# Editing a minibinder against a DOMON-like protein

The target is a DOMON-like domain-containing protein from Cyanophyceae.

Target sequence: MKASFSLIPFTIDTAPAIKITGEIERQQNQLTIEYKLQGQTKIIIPQINTPTRKFGLWEHTCCEFFLSLQDSTQYWEFNLCFAGDWNVYHFLNYRQNLVEATAFNSLPFQVLHNNDSLQLKLEVNLNQIIAPEQKLEVGVAAVVEDRAKQLSYWALAHSAPEADFHLRDNYLLKL

Starting binder sequence: MIEAEIDAVIERLLRLAREGGSRPLPHLAWDPTPENGRRYFILAVRHELPLTPEQAEAAGERFARLLAAELAAR

This is the structural model for those sequences.
Amino acid sequence: MKASFSLIPFTIDTAPAIKITGEIERQQNQLTIEYKLQGQTKIIIPQINTPTRKFGLWEHTCCEFFLSLQDSTQYWEFNLCFAGDWNVYHFLNYRQNLVEATAFNSLPFQVLHNNDSLQLKLEVNLNQIIAPEQKLEVGVAAVVEDRAKQLSYWALAHSAPEADFHLRDNYLLKL
Amino acid sequence: MIEAEIDAVIERLLRLAREGGSRPLPHLAWDPTPENGRRYFILAVRHELPLTPEQAEAAGERFARLLAAELAAR
Repeated sequence: MKASFSLIPFTIDTAPAIKITGEIERQQNQLTIEYKLQGQTKIIIPQINTPTRKFGLWEHTCCEFFLSLQDSTQYWEFNLCFAGDWNVYHFLNYRQNLVEATAFNSLPFQVLHNNDSLQLKLEVNLNQIIAPEQKLEVGVAAVVEDRAKQLSYWALAHSAPEADFHLRDNYLLKL
Repeated sequence: MIEAEIDAVIERLLRLAREGGSRPLPHLAWDPTPENGRRYFILAVRHELPLTPEQAEAAGERFARLLAAELAAR
């Protein structure tokens, strides 16, 4: 199951003039997601470092995706920083019971710089957290810090008066 | 001292919770209850300070009480 995506900013008037697109695929419970960001010179991208699990990555430029179980209130939030740092969180209900997903001790992904574009590609096996037969509703998002250090919030869709990446109504991709 | 570092994290996270309703802030600002505050604080200090589990739990309980007091004052 494969889908392409394009993210839209919550506040179009103040967001940097960039383009965030990509693809996501689930095959034999292996998930592949790729983000492509065009216009990286307009935003702050941290330098590549030694990848570690970190808390609070959303305070700076951060790619995110959410895996929710179709027949449950459970979901996982994946945070991927272009410097290589990452985290995975698990929630039992909307923003409730936040814990770090201990099934992951590492989450390696590739970051490629090409002119004014930036690509991030993750491949991850879901077997430790999600069974192959469980259908997923998937959200895709990103936090973007511009050069004035203002954050903008990008997602597949926005359906609330405030930017909210945890609203399952906006998890439009089925895998 | 570790205690002064704990106090600095407490003050920073209380400030974050006071900005609740200000968009778009992370999980604490969206649901600043004492229980969610304790969970958030323990995750934050686990990544920032070299605390024992007992120290992290005690600091988290202290943060939750301070957060509850702030909510009650509203």

Every structure here is predicted, and every binding outcome is computed from those structures rather than measured.

## Round 1: A29N

The A29N variant is predicted to engage the target about as strongly as the starting design. The binder's loop residue Ala29 has no stable contact, whereas Asn29 rests against the target's Trp58, Phe91 and Leu98. The pose shifts, however, and the binder's His27 loses Phe91 and trades its hydrogen bond to the target's Arg95 for one to Tyr153. Gains and losses appear to cancel, and the starting design remains the running best.

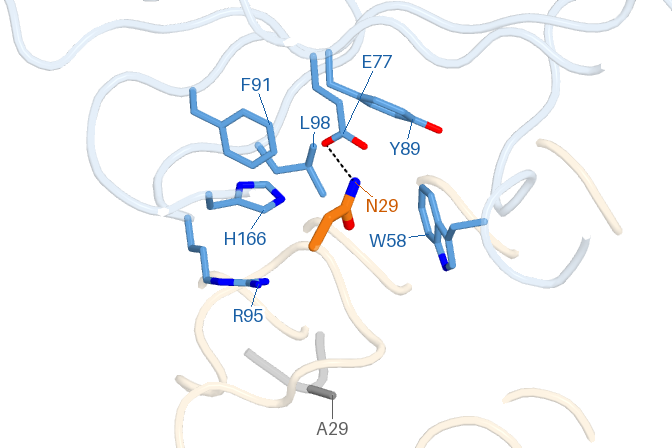
A29N near the target's Trp58, Phe91 and Leu98, with the old side chain gray, the new one orange and target residues blue. Here and below, any dashes link polar atoms that lie close in one sampled model; the description keeps to bonds found in a majority of the models.

## Round 2: R39P

Adding R39P should make binding much weaker. Arg39, in the binder's second helix, lies against the target's Asn97, but the proline variant cannot be placed reliably. Proline lacks a backbone amide hydrogen, so it probably distorts the helix as well as removing the contact. The edit is dropped.

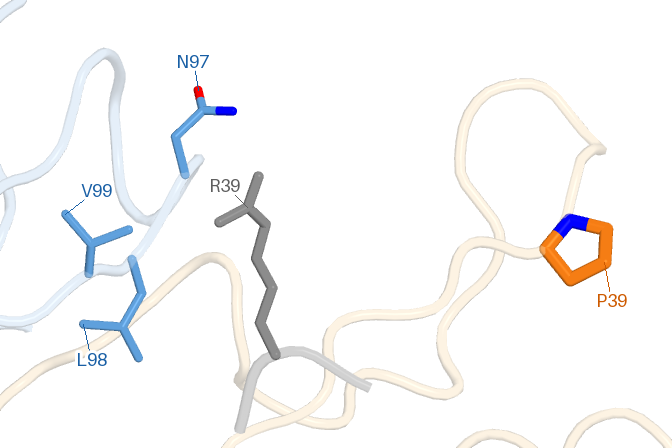
R39P laid onto the earlier pose, near the target's Asn97, Leu98 and Val99.

## Round 3: R23N+L43Y

Predicted binding strength for R23N+L43Y seems far lower than for the running best. The binder's loop residue Arg23 only grazes the target's Glu162, while Leu43, in the second helix, sits against the target's Phe55, Leu98 and Glu100. No convincing pose remains. Tyrosine may fit the leucine site poorly, but the lost positive charge could also matter. Neither edit is kept.

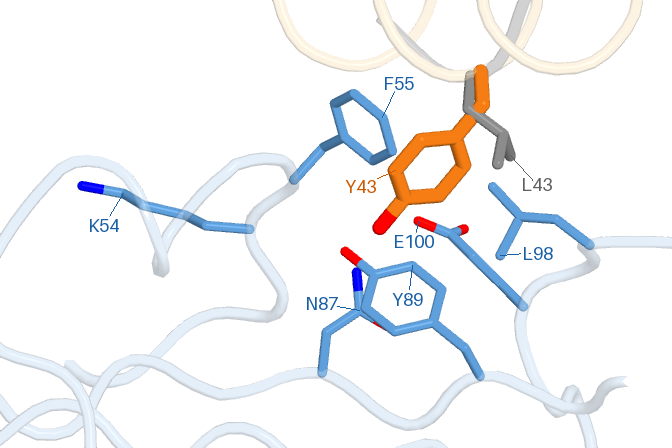
L43Y laid onto the earlier pose, near the target's Phe55, Leu98 and Glu100.

## Round 4: P26F+R46P

In essence, P26F+R46P pushes predicted binding sharply downward. The binder's Pro26 brushes the target's Trp58, and its Arg46 forms a salt bridge with the target's Glu100. The variant has no dependable pose. It removes that charge pair, puts proline in a helix and frees a constrained loop position, any of which could be responsible. Both edits are discarded.

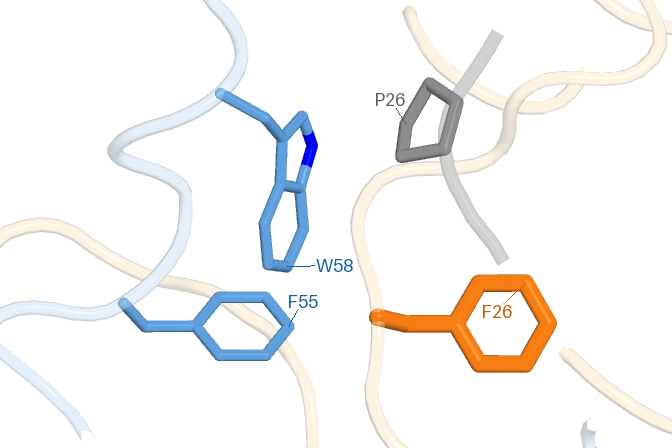
P26F laid onto the earlier pose, near the target's Phe55 and Trp58.

## Round 5: W30F+H47E

With W30F+H47E, the binder is expected to bind far more weakly than the running best. Its loop residue Trp30 lies against the target's Arg95 and Glu162 to Asp164. Its helical His47 contacts the target's Arg53, Lys54 and Phe55 and hydrogen-bonds to Glu100. The variant's placement is uncertain. Glu47 might be repelled by Glu100, although the pair does not isolate that effect. The running best stands.

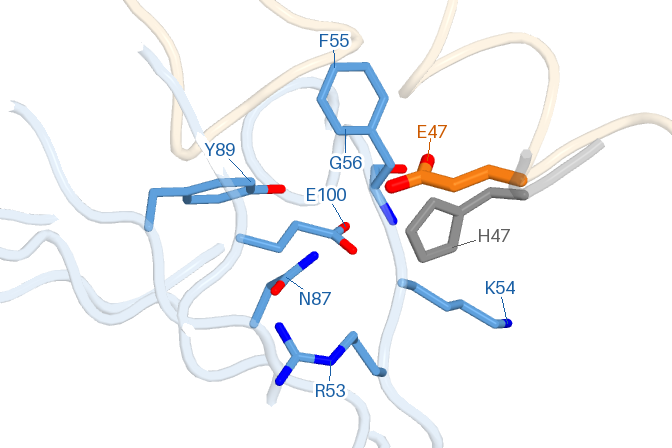
H47E laid onto the earlier pose, near the target's Arg53, Lys54, Phe55 and Glu100.

## Round 6: P26A+Y40P

The binder carrying P26A+Y40P greatly underperforms the running best in predicted binding. Besides changing loop position 26, it loses Tyr40, whose ring meets the target's Phe55 and Trp58, and no trustworthy pose emerges. Exchanging an aromatic contact for a helix-breaking proline is a plausible cause, though Ala26 may contribute. The pair is set aside.

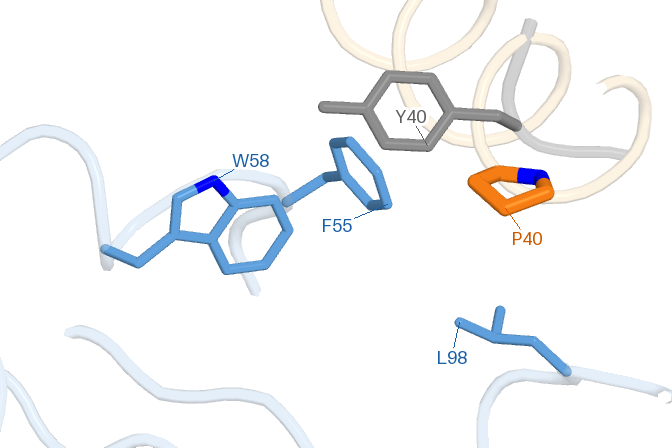
Y40P with the target's Phe55, Trp58 and Leu98.

## Round 7: R23Q

The R23Q variant is predicted to engage the target less strongly than the running best. The binder's Arg23 makes only marginal contact with the target's Glu162, yet neutral glutamine leaves the pose uncertain. So light a contact hardly explains the loss, although a positive charge may help near this acidic target loop. Arg23 stays.

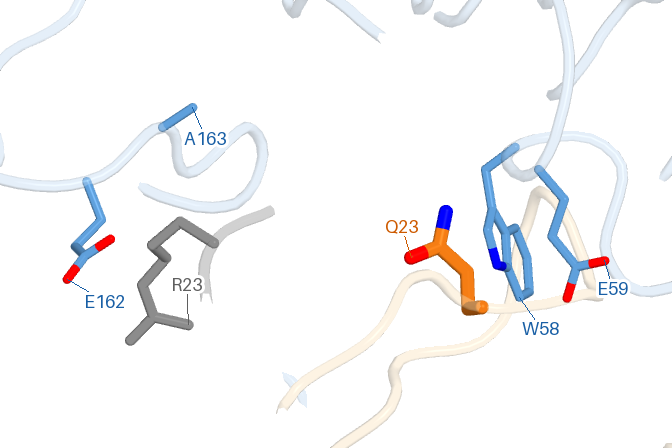
R23Q laid onto the earlier pose, near the target's Glu162 and Ala163.

## Round 8: W30F+N36D

Adding W30F+N36D should make binding tighter. In the binder's second helix, Asn36 only skims the target's Arg95 and Gln96, whereas Asp36 settles against Gln96 and hydrogen-bonds to the backbone of Asn97. Carboxylates are good acceptors for backbone amides. The binder's Phe30 keeps none of the tryptophan's stable contacts.

The pose shifts, and the binder's Arg23 forms a salt bridge with the target's Asp164, though it also approaches the like-charged Arg95. The binder's His27 loses its hydrogen bond to Arg95. Neither edit can be credited alone, but W30F is evidently tolerable here, which casts suspicion on H47E in round 5. This variant becomes the running best.

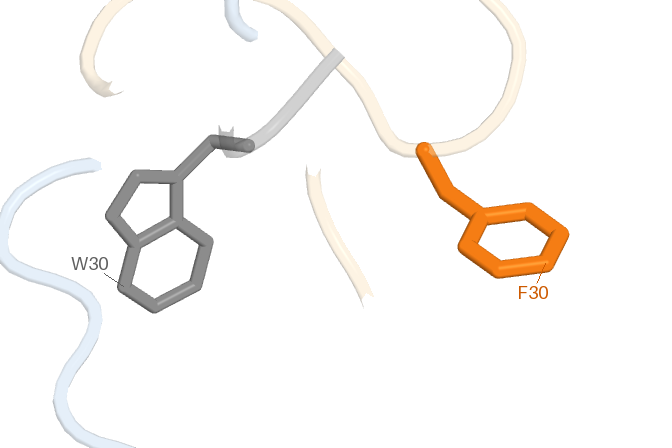
W30F with the old binder laid onto the new pose and no target residue close enough to draw.

## Round 9: P26S+D36W+Y40V

Computed binding strength for P26S+D36W+Y40V seems far below that of the running best. The binder's Pro26 now contacts the target's Trp58 and makes a backbone hydrogen bond to Arg95. Serine may loosen that loop, tryptophan cannot replace the carboxylate at binder position 36, and valine offers the target's Phe55 and Trp58 less surface than Tyr40 does. No reliable pose is found, and all three edits are dropped.

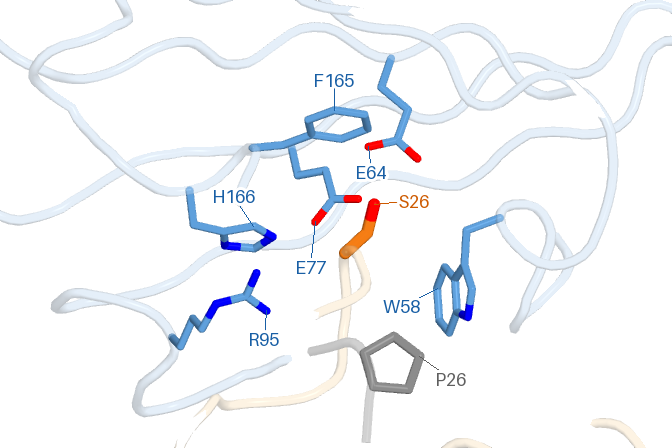
P26S laid onto the earlier pose, near the target's Trp58, Arg95 and Phe165.

## Round 10: G20A+S22R+A73R

Taken together, G20A+S22R+A73R pushes predicted binding upward. Binder positions 20 and 22 lie in the first helix and position 73 in the third. None of the new residues holds a steady target contact, and the hydrogen bond from Ser22 to the target's Glu162 disappears, so contacts do not explain the gain. Alanine may steady the helix, or added positive charge may suit the acidic target loop. All three are carried forward.

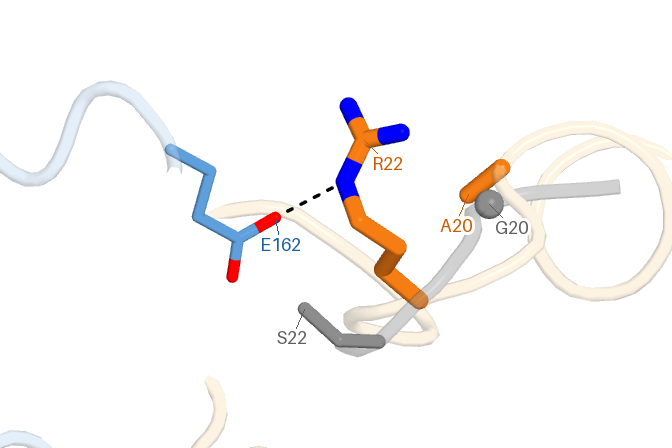
S22R and G20A with the target's Glu162.

## Round 11: G21L

With G21L, the binder is expected to bind more strongly than the running best. Neither glycine nor leucine at this first-helix position keeps contact with the target, but the following loop gains hydrogen bonds. The binder's Pro26 pairs backbone to backbone with the target's Phe165, and His27 bonds to the target's Trp58 and, through its backbone, to Arg95. Replacing flexible glycine probably helps organize that loop. The edit joins the running best.

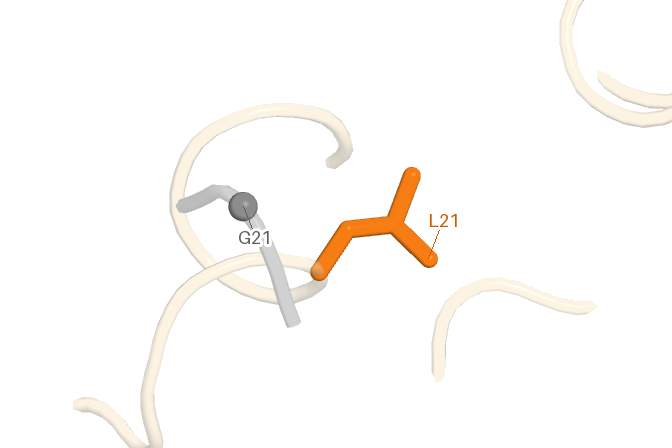
G21L with the old binder laid onto the new pose and no target residue near enough to draw.

## Round 12: R23K+A29E

The binder carrying R23K+A29E falls far short of the running best in predicted binding. Its Arg23 rests on the target's Glu162, and its Ala29 grazes the target's Arg95. Lysine preserves the charge and glutamate could in principle pair with Arg95, yet no credible pose results. Arginine's shape may matter, or the loop may not accommodate an acid at position 29. Neither edit is retained.

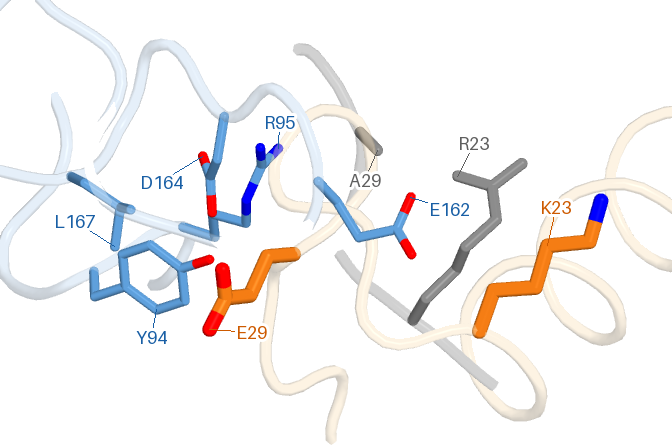
A29E and R23K laid onto the earlier pose, near the target's Arg95, Glu162 and Asp164.

## Round 13: E35I+D36E+A44E

The E35I+D36E+A44E variant is predicted to engage the target far less strongly than the running best. All three positions are in the binder's second helix, where Glu35 brushes the target's Asn97, Asp36 bonds to that residue's backbone and Ala44 meets the target's Phe55. The new pose is unresolved. Glu36 may be too long for the hydrogen bond, and Glu44 would press a charge against an aromatic ring. The edits are discarded.

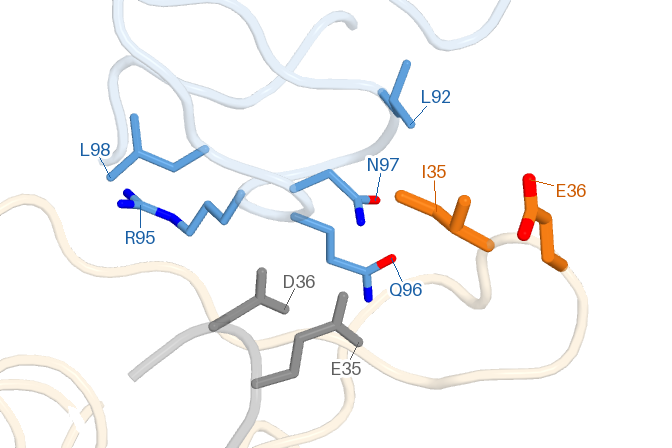
D36E and E35I laid onto the earlier pose, near the target's Gln96 and Asn97.

## Round 14: P24I+R39K

Adding P24I+R39K should weaken binding greatly. The binder's loop residue Pro24 lightly touches the target's Tyr94 and Glu162 to Asp164, while its Arg39 contacts the target's Asn97 and now hydrogen-bonds to the Leu98 backbone. The variant cannot be positioned with confidence. Lysine may not reproduce that bond, and isoleucine may relax the loop. The running best is unchanged.

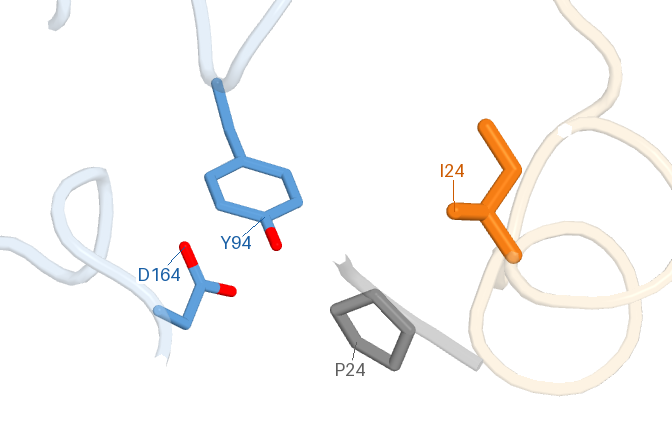
P24I laid onto the earlier pose, near the target's Tyr94 and Asp164.

## Round 15: L43M

Predicted binding strength for L43M seems far lower than for the running best. The binder's Met43 keeps leucine's contacts with the target's Phe55, Leu98 and Glu100 and also reaches Tyr89 and Val99. However, the binder's Arg39 loses its bond to the Leu98 backbone, and its Tyr40 loses the target's Trp58. The longer side chain apparently disturbs the seating of the helix, so touching more residues is no advantage. Leu43 stays.

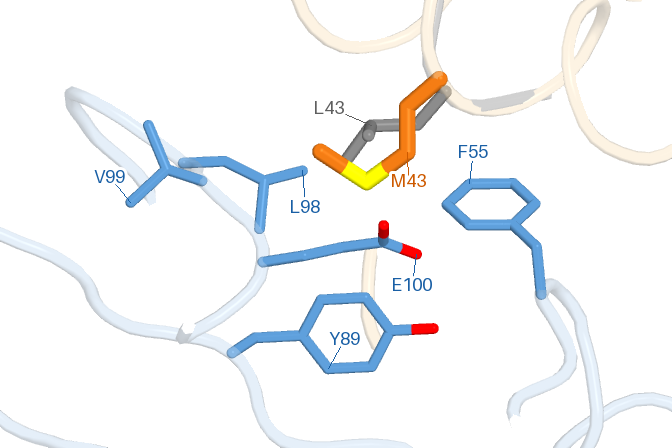
L43M with the target's Phe55, Tyr89, Leu98, Val99 and Glu100.

## Round 16: L28R+A29M+H47Q

Overall, L28R+A29M+H47Q pushes predicted binding steeply downward. The binder's Leu28 occupies a largely hydrophobic site formed by the target's Trp58, Glu77, Tyr89, Phe91 and Leu98. Arg28 instead lies beside the like-charged target Arg95, and Met29 takes over the site. The binder's Pro26 and His27 lose the hydrogen bonds gained in round 11, suggesting that the loop slips out of register. The binder's Gln47 bonds to the target's Phe55 backbone but loses Arg53 and Glu100. None of these edits is kept.

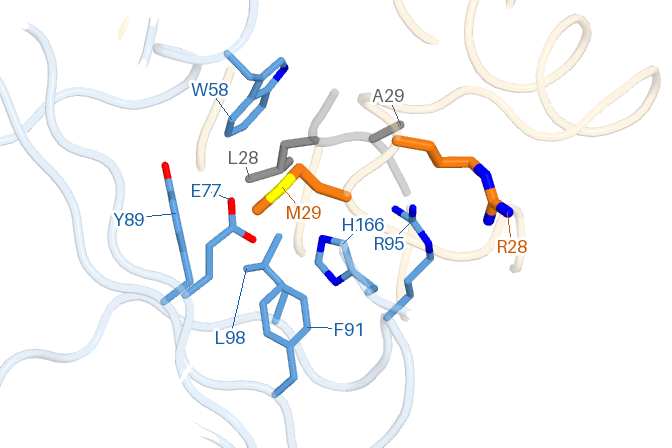
L28R and A29M with the old binder laid onto the new pose, near the target's Trp58, Phe91, Arg95 and Leu98.

## Round 17: P26W+R39S

With P26W+R39S, the binder is expected to bind far more weakly than the running best. Its Pro26 fits against the target's Tyr153 and Ala163 while pairing with the Phe165 backbone. Tryptophan may crowd that site, and serine is probably too short to replace the binder's Arg39 at the target's Asn97 and Leu98. No secure pose is obtained, and both edits are dropped.

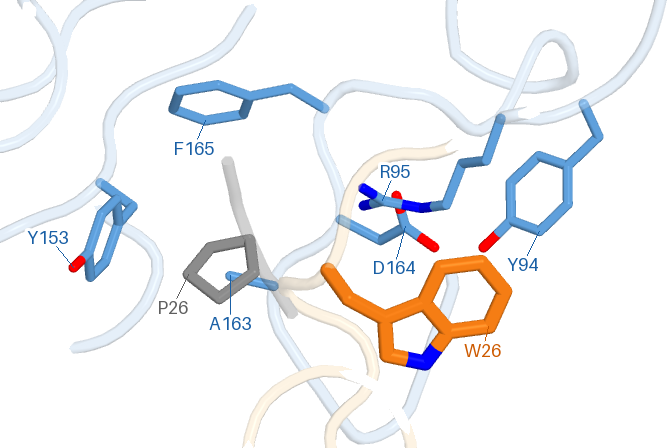
P26W laid onto the earlier pose, near the target's Tyr153, Ala163 and Phe165.

## What the target wants from a binder

The best design is that of round 11, carrying G20A+G21L+S22R+W30F+N36D+A73R. It has a confidently modelled interface and is predicted to bind far better than the starting design.

Final binder sequence: MIEAEIDAVIERLLRLAREALRRPLPHLAFDPTPEDGRRYFILAVRHELPLTPEQAEAAGERFARLLAAELARR

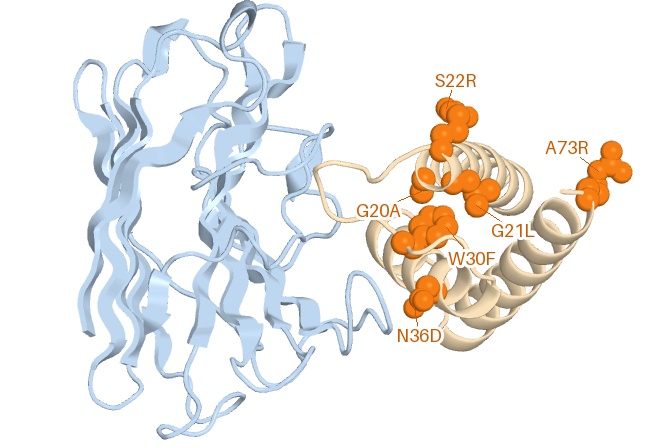
The final complex, with the target pale blue, the binder pale orange and side chains that differ from the start as orange spheres.

The predictions favor a well-organized binder loop. Leu28 fills the site around the target's Trp58, Tyr89 and Phe91, while Pro26 and His27 hydrogen-bond to the target's Phe165, Trp58 and Arg95. Arginine is preferred at binder position 23, beside the target's Glu162, and replacing glycine with leucine at position 21 seems to support the loop indirectly.

Along the binder's second helix, the predictions favor a short acceptor, Asp36, and a long donor, Arg39, for the target's Asn97 and Leu98 backbone. Aromatic Tyr40, branched Leu43 and small Ala44 cover the target's Phe55, and His47 hydrogen-bonds to the target's Glu100.

Single edits argue against proline at binder position 39, methionine at 43 and glutamine at 23. Combined edits suggest, less firmly, avoiding other prolines in that helix, replacement of Pro26, a charge at 28 and acids at 44 or 47.